# Shaping a minibinder for the C1q domain of multimerin-1

A phenylalanine sits in a surface loop of the C1q domain of mouse multimerin-1, the only aromatic hydrocarbon ring in a site that also offers threonines, prolines, isoleucines and a few charges. Facing this site is a helical minibinder of 94 residues.

Target sequence: RYAPMVAFFVSHTHGMTAPGPILFNDLSVNYGASYNPRTGKFRIPYLGVYIFKYTIESFSAHISGFFVVDGVDKLRFESENADNEIHCDRVLTGDALFELNYGQEVWLRLVKGTIPIKYPPVTTFSGYLLYRT

Starting binder sequence: GITREELLELWQKALDSNSLEDWSEALAKTFKFAAENRDNKDGKWSYKVLRKIFFIVEDIRDLVMDLEESDDEKDKEKYKKKIEELQEELKKYQ

Backbone model:
Amino acid sequence: RYAPMVAFFVSHTHGMTAPGPILFNDLSVNYGASYNPRTGKFRIPYLGVYIFKYTIESFSAHISGFFVVDGVDKLRFESENADNEIHCDRVLTGDALFELNYGQEVWLRLVKGTIPIKYPPVTTFSGYLLYRT
Amino acid sequence: GITREELLELWQKALDSNSLEDWSEALAKTFKFAAENRDNKDGKWSYKVLRKIFFIVEDIRDLVMDLEESDDEKDKEKYKKKIEELQEELKKYQ
């Protein structure tokens, strides 16, 4: 009768310069215990439609990365200054809506850009089960 | 914390090898050093100067990455020239 509680809201506060999974170290919400801060991955606990949102702060001339599902780059986030010499603080946001199966993993991959050390954080990742299918 | 001398050694190692690994290490340590010195307003390595250095190192790291990923010889030559320009700029802070 009641839908299972599946939701996460996690933040990045300690800074990042290397390409790779963005690790969100500050867990505000993790119902269903499906977000793993050590891997940066949210693991799908039920077949259903999921909504996700992400916010990336960076001051780099080039900021780029992907929203990833099961190792496949599904959405790109990117910002590039035309001259590659302008370093200014920017915030990129995106959202996603996917029907996903049990055991699939969702994460954010940084390719270029530095995420600053920031508290309270700007860089966040969240999602929840909208409904089972 | 990393010392100034250790950071200079990391920059020189990256300049010598021009490898993605060494530039990535230099970038990470420059980032940490700048964060630890964010209140320093005076001297050769003020926070303002450290930010400029950080951006130079970051841009080099990104170009080295682009160089390794490229299949286009014209693009590769463009990246190499830009890397050389940025390396000369970095040397001014040594």

Every structure and binding outcome here is a computational prediction, with no assay behind it.

At the start, binder helix 2 lays L27 and F31 against target T17. On helix 3, F54 and F55 meet that loop phenylalanine, target F59, while binder E58 hydrogen-bonds to target S60 and T114. Each candidate adds substitutions to the working design, meaning the best one so far, and is compared with it.

## 1. E58N, D59F and D62W

Grafting E58N, D59F and D62W onto the working design is predicted to loosen its grip on the target severely. All three sit on helix 3, where E58 bonds to target S60 and T114, D59 bonds to target H87, and D62 rests against target K112.

With these acids replaced by an amide and two bulky aromatics, the binder cannot be placed reliably. Lost polar pairing is a plausible cause, though no single substitution can be blamed. All are discarded.

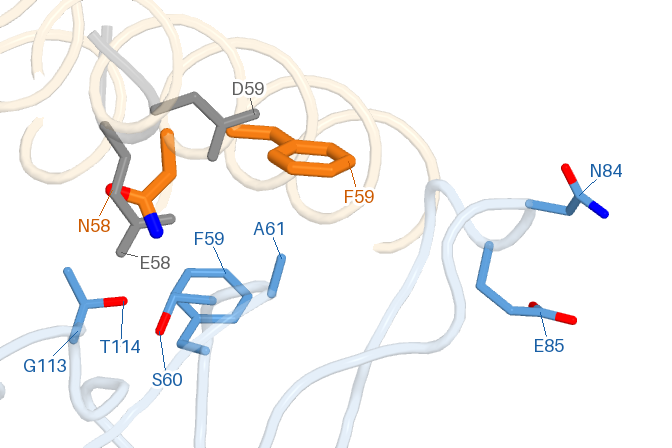
Binder substitutions E58N and D59F near target S60, E85 and T114, with old side chains gray, new ones orange and target residues blue. The close-ups each come from a single predicted structure, whose polar contacts are dashed; the discussion ignores those that don't recur across predictions.

## 2. F54L and K82N

Following F54L and K82N, the target is expected to be bound about as well as by the working design. On helix 3, F54 touches target T17, F59 and T114, whereas the smaller leucine reaches only F59. On helix 4, asparagine gives up K82's salt bridge to target E85.

Binder M65 also takes over from D62 against target K112. The lost contacts seem dispensable in this setting, but the starting design stays.

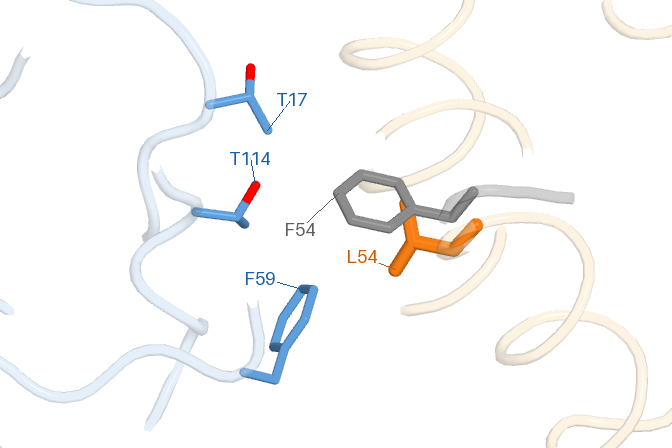
Binder substitution F54L beside target T17, F59 and T114.

## 3. F55Y and E58Y

The F55Y and E58Y variant is predicted to show far weaker binding than the working design. Beforehand, binder F55 lies against target F59 and H87, and binder E58 bonds to target S60 and T114. Afterwards, no dependable arrangement emerges.

F55Y adds only a hydroxyl, while E58Y puts a large ring where a carboxylate meets two target hydroxyls. The latter looks more disruptive, although the pair is not separated here. Neither is kept.

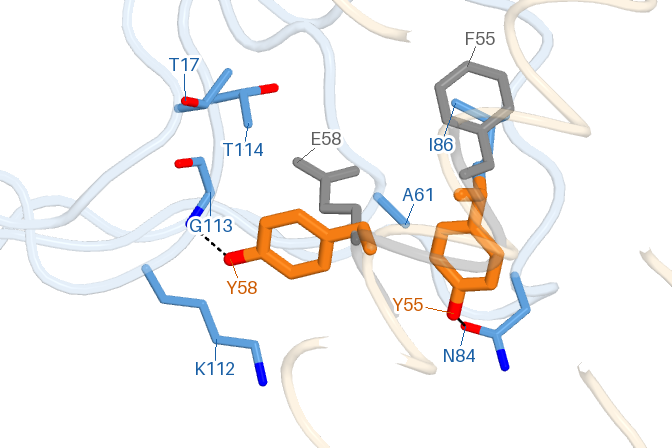
Binder substitutions E58Y and F55Y near target A61, I86, K112 and T114.

## 4. A35Q and F55D

The modelled complex with the A35Q and F55D variant holds together more tightly than the working design's. On helix 2, A35 only grazes target I117. The longer glutamine hydrogen-bonds to that residue's backbone and leans on target F59. Aspartate at binder position 55 gives up the ring's contacts with target F59 and H87, and just brushes S60 and A61.

The binder shifts, bringing its F31 against target F59, its R51 to that residue's backbone, and its K32 against target I117. The new backbone bonds may outweigh the lost packing. Both substitutions carry forward.

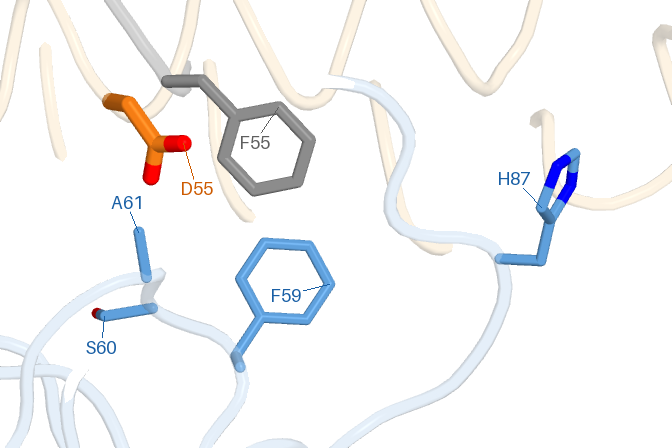
Binder substitution F55D beside target F59, S60, A61 and H87.

## 5. K32L and D55F

Adding K32L and D55F to the working design improves its predicted grip. On helix 2, leucine makes less contact with target I117 than K32 does. On helix 3, the restored phenylalanine settles against target S60 and I86, different partners from its original ones.

A ring should cover an isoleucine better than aspartate can, which may explain the gain, though K32L could contribute. The result also hints that A35Q drives the previous improvement. Both substitutions join the working design.

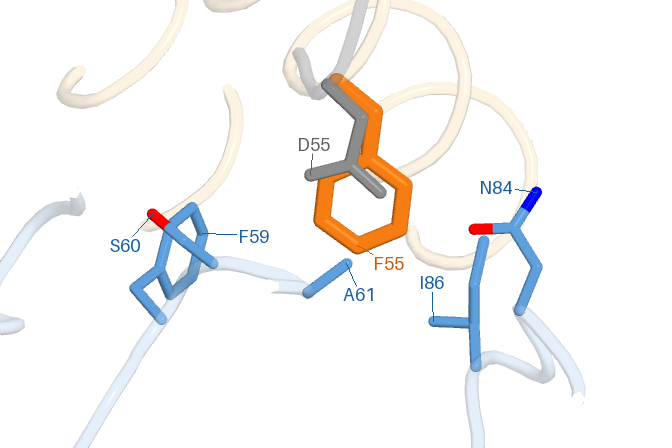
Binder substitution D55F near target F59, S60 and I86.

## 6. Q35M and E58Y

After Q35M and E58Y, the target is expected to be bound far less well than by the working design. Methionine cannot reproduce the bond from binder Q35 to the backbone of target I117, and tyrosine removes the carboxylate joining target S60 and T114.

With polar anchors altered on both helices, the binder finds no convincing position, so the new contacts are unknown. The pair is dropped.

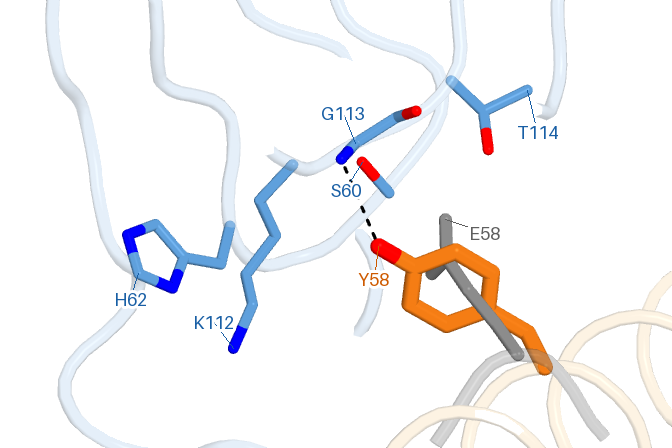
Binder substitution E58Y near target S60, K112 and T114.

## 7. R51Y and F54Q

The R51Y and F54Q variant shows much weaker computed binding than the working design. On helix 3, R51 bonds to the backbone of target F59 and forms a salt bridge with target D89. Tyrosine touches target F59, I86 and C88 but makes neither polar link.

Glutamine replaces binder F54's aromatic packing on target F59 and T114 with hydrogen bonds to both, still touching F59, while binder E58 loses its bond to T114. The new bonds apparently fail to repay these losses, and the working design stands.

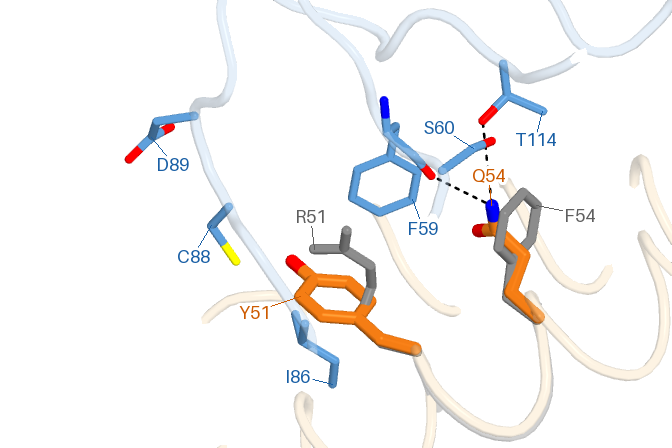
Binder substitutions R51Y and F54Q among target F59, I86, D89 and T114.

## 8. F31K and D62W

The complex with the F31K and D62W variant is predicted to be far looser than the working design's. Binder F31 spreads across target G15, T17, F59, T114, P116 and I117. Lysine keeps T17 and F59 and bonds to the backbone of target I115, but brings charge into a largely nonpolar patch.

Tryptophan still touches target K112, without the salt bridge that binder D62 makes by this stage. Either change could be costly, and neither is retained.

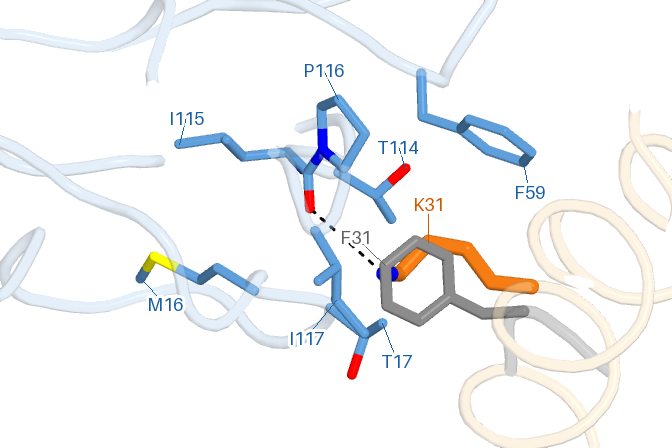
Binder substitution F31K among target T17, F59, I115 and I117.

## 9. Q35I and F54L

Grafting Q35I and F54L onto the working design sharply loosens its modelled grip. Isoleucine stays against target I117, but its side chain cannot bond to the backbone. Leucine keeps target F59 and loses T114.

The binder shifts, and its R51 lets go of target F59. Since F54L is tolerated in candidate 2, suspicion falls on losing the glutamine, although the interface has changed since then. Both substitutions are set aside.

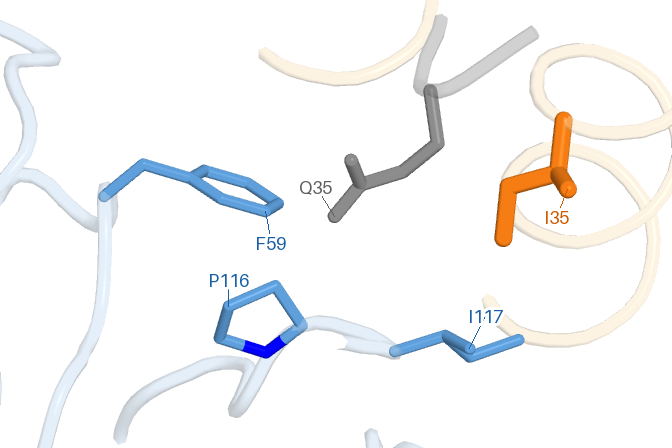
Binder substitution Q35I beside target F59, P116 and I117.

## 10. A34T and N40K

Following A34T and N40K, the target is predicted to be bound slightly better than by the working design. On helix 2, A34 scarcely reaches target F59, while the larger threonine rests against it. Binder position 40, in a loop, has no lasting target contact before or after.

Filling a little space beside the ring is the likelier explanation, though the substitutions are only seen together. Both are kept.

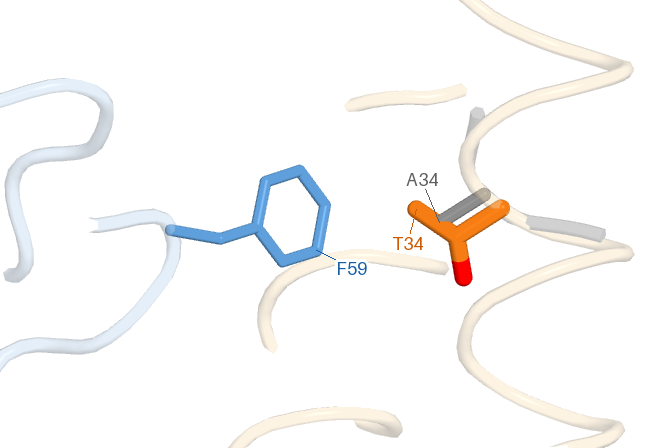
Binder substitution A34T next to target F59.

## 11. A28K and F55N

The A28K and F55N variant is expected to bind on par with the working design. On helix 2, lysine only skims target T17, as alanine does. Asparagine gives up binder F55's packing against target S60 and I86.

Elsewhere, binder K48 and R51 reach target H87, and binder K52 pairs with target E85. These contacts may compensate for the missing ring. The working design is unchanged.

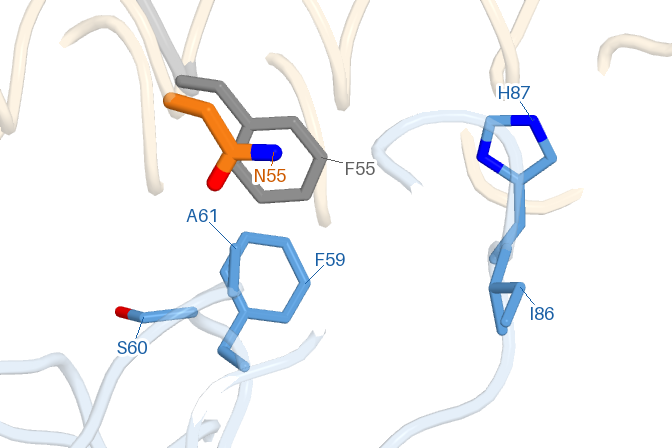
Binder substitution F55N near target S60, A61, I86 and H87.

## 12. A28Q and S46N

The modelled complex with the A28Q and S46N variant is about as tight as the working design's. Glutamine turns a glancing contact with target T17 into a hydrogen bond, while binder loop position 46 still makes no consistent contact.

A surface hydrogen bond often just replaces one to water, which may be why nothing is gained. Neither substitution carries forward.

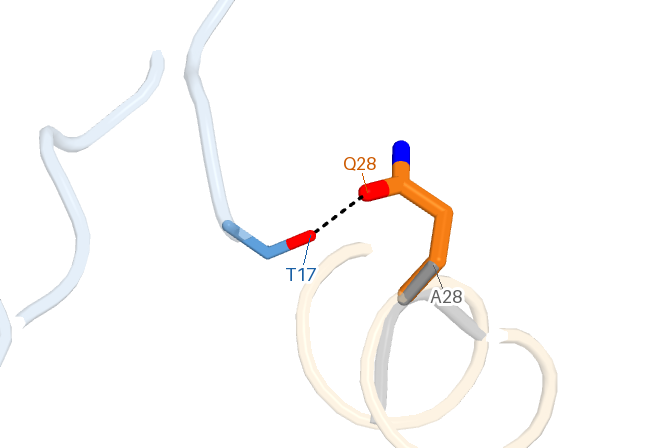
Binder substitution A28Q next to target T17.

## 13. F31L, K82R and Q94M

Introducing F31L, K82R and Q94M slightly improves the working design's predicted grip. Leucine retains target T17, F59 and T114 but gives up G15, P116 and I117, and binder Q35 now touches P116. Binder positions 82, on helix 4, and 94, at the chain's end, have no stable target contact in either form.

The contacts do not clearly explain the gain, but they suggest a smaller nonpolar residue suffices at binder position 31. All three substitutions are adopted.

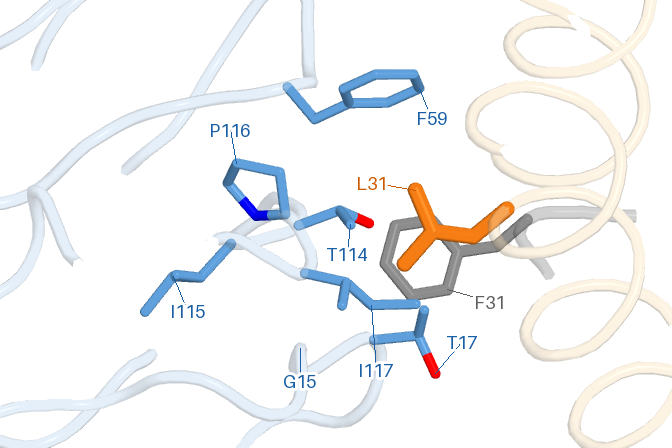
Binder substitution F31L among target T17, F59, T114 and P116.

## 14. Q35L and E58H

With Q35L and E58H, the target is expected to be bound far worse than by the working design. Leucine lacks the amide that ties binder Q35 to the backbone of target I117, and histidine differs in shape and charge from the glutamate linking target S60 and T114.

No trustworthy placement results, plausibly because both anchors are disturbed. The pair is rejected.

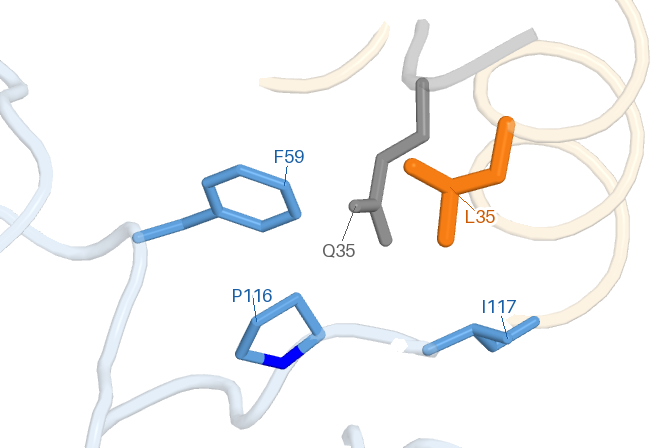
Binder substitution Q35L beside target F59, P116 and I117.

## What this target wants

Candidate 13 is the best design overall, with far stronger predicted binding than the start and a confidently modelled interface. It carries F31L, K32L, A34T, A35Q, N40K, K82R and Q94M.

Final binder sequence: GITREELLELWQKALDSNSLEDWSEALAKTLLFTQENRDKKDGKWSYKVLRKIFFIVEDIRDLVMDLEESDDEKDKEKYKKRIEELQEELKKYM

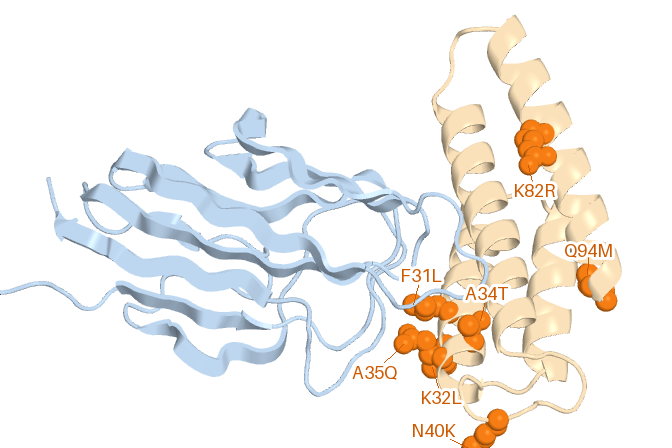
The whole final complex, with the target pale blue, the binder pale orange and side chains that differ from the start as orange spheres.

The predictions favor surrounding target F59 from two binder helices, with nonpolar side chains at 31 and 54 and a compact threonine at 34. They also favor specific polar partners: glutamine at 35 for the backbone of target I117, arginine at 51 for target D89 and the F59 backbone, and glutamate at 58 for target S60 and T114. Around these, binder L27 and R61 meet target T17, binder D62 pairs with target K112, and binder M65 covers target P19. Binder positions 28, 55 and 82 appear more forgiving.

Because substitutions always come in groups, the warnings are inferences. Every candidate that replaces binder E58, Q35 or R51 fares far worse, as do those with tryptophan at 62, lysine at 31 or glutamine at 54. The predictions favor keeping the polar anchors intact and the packing at binder positions 31 and 54 nonpolar.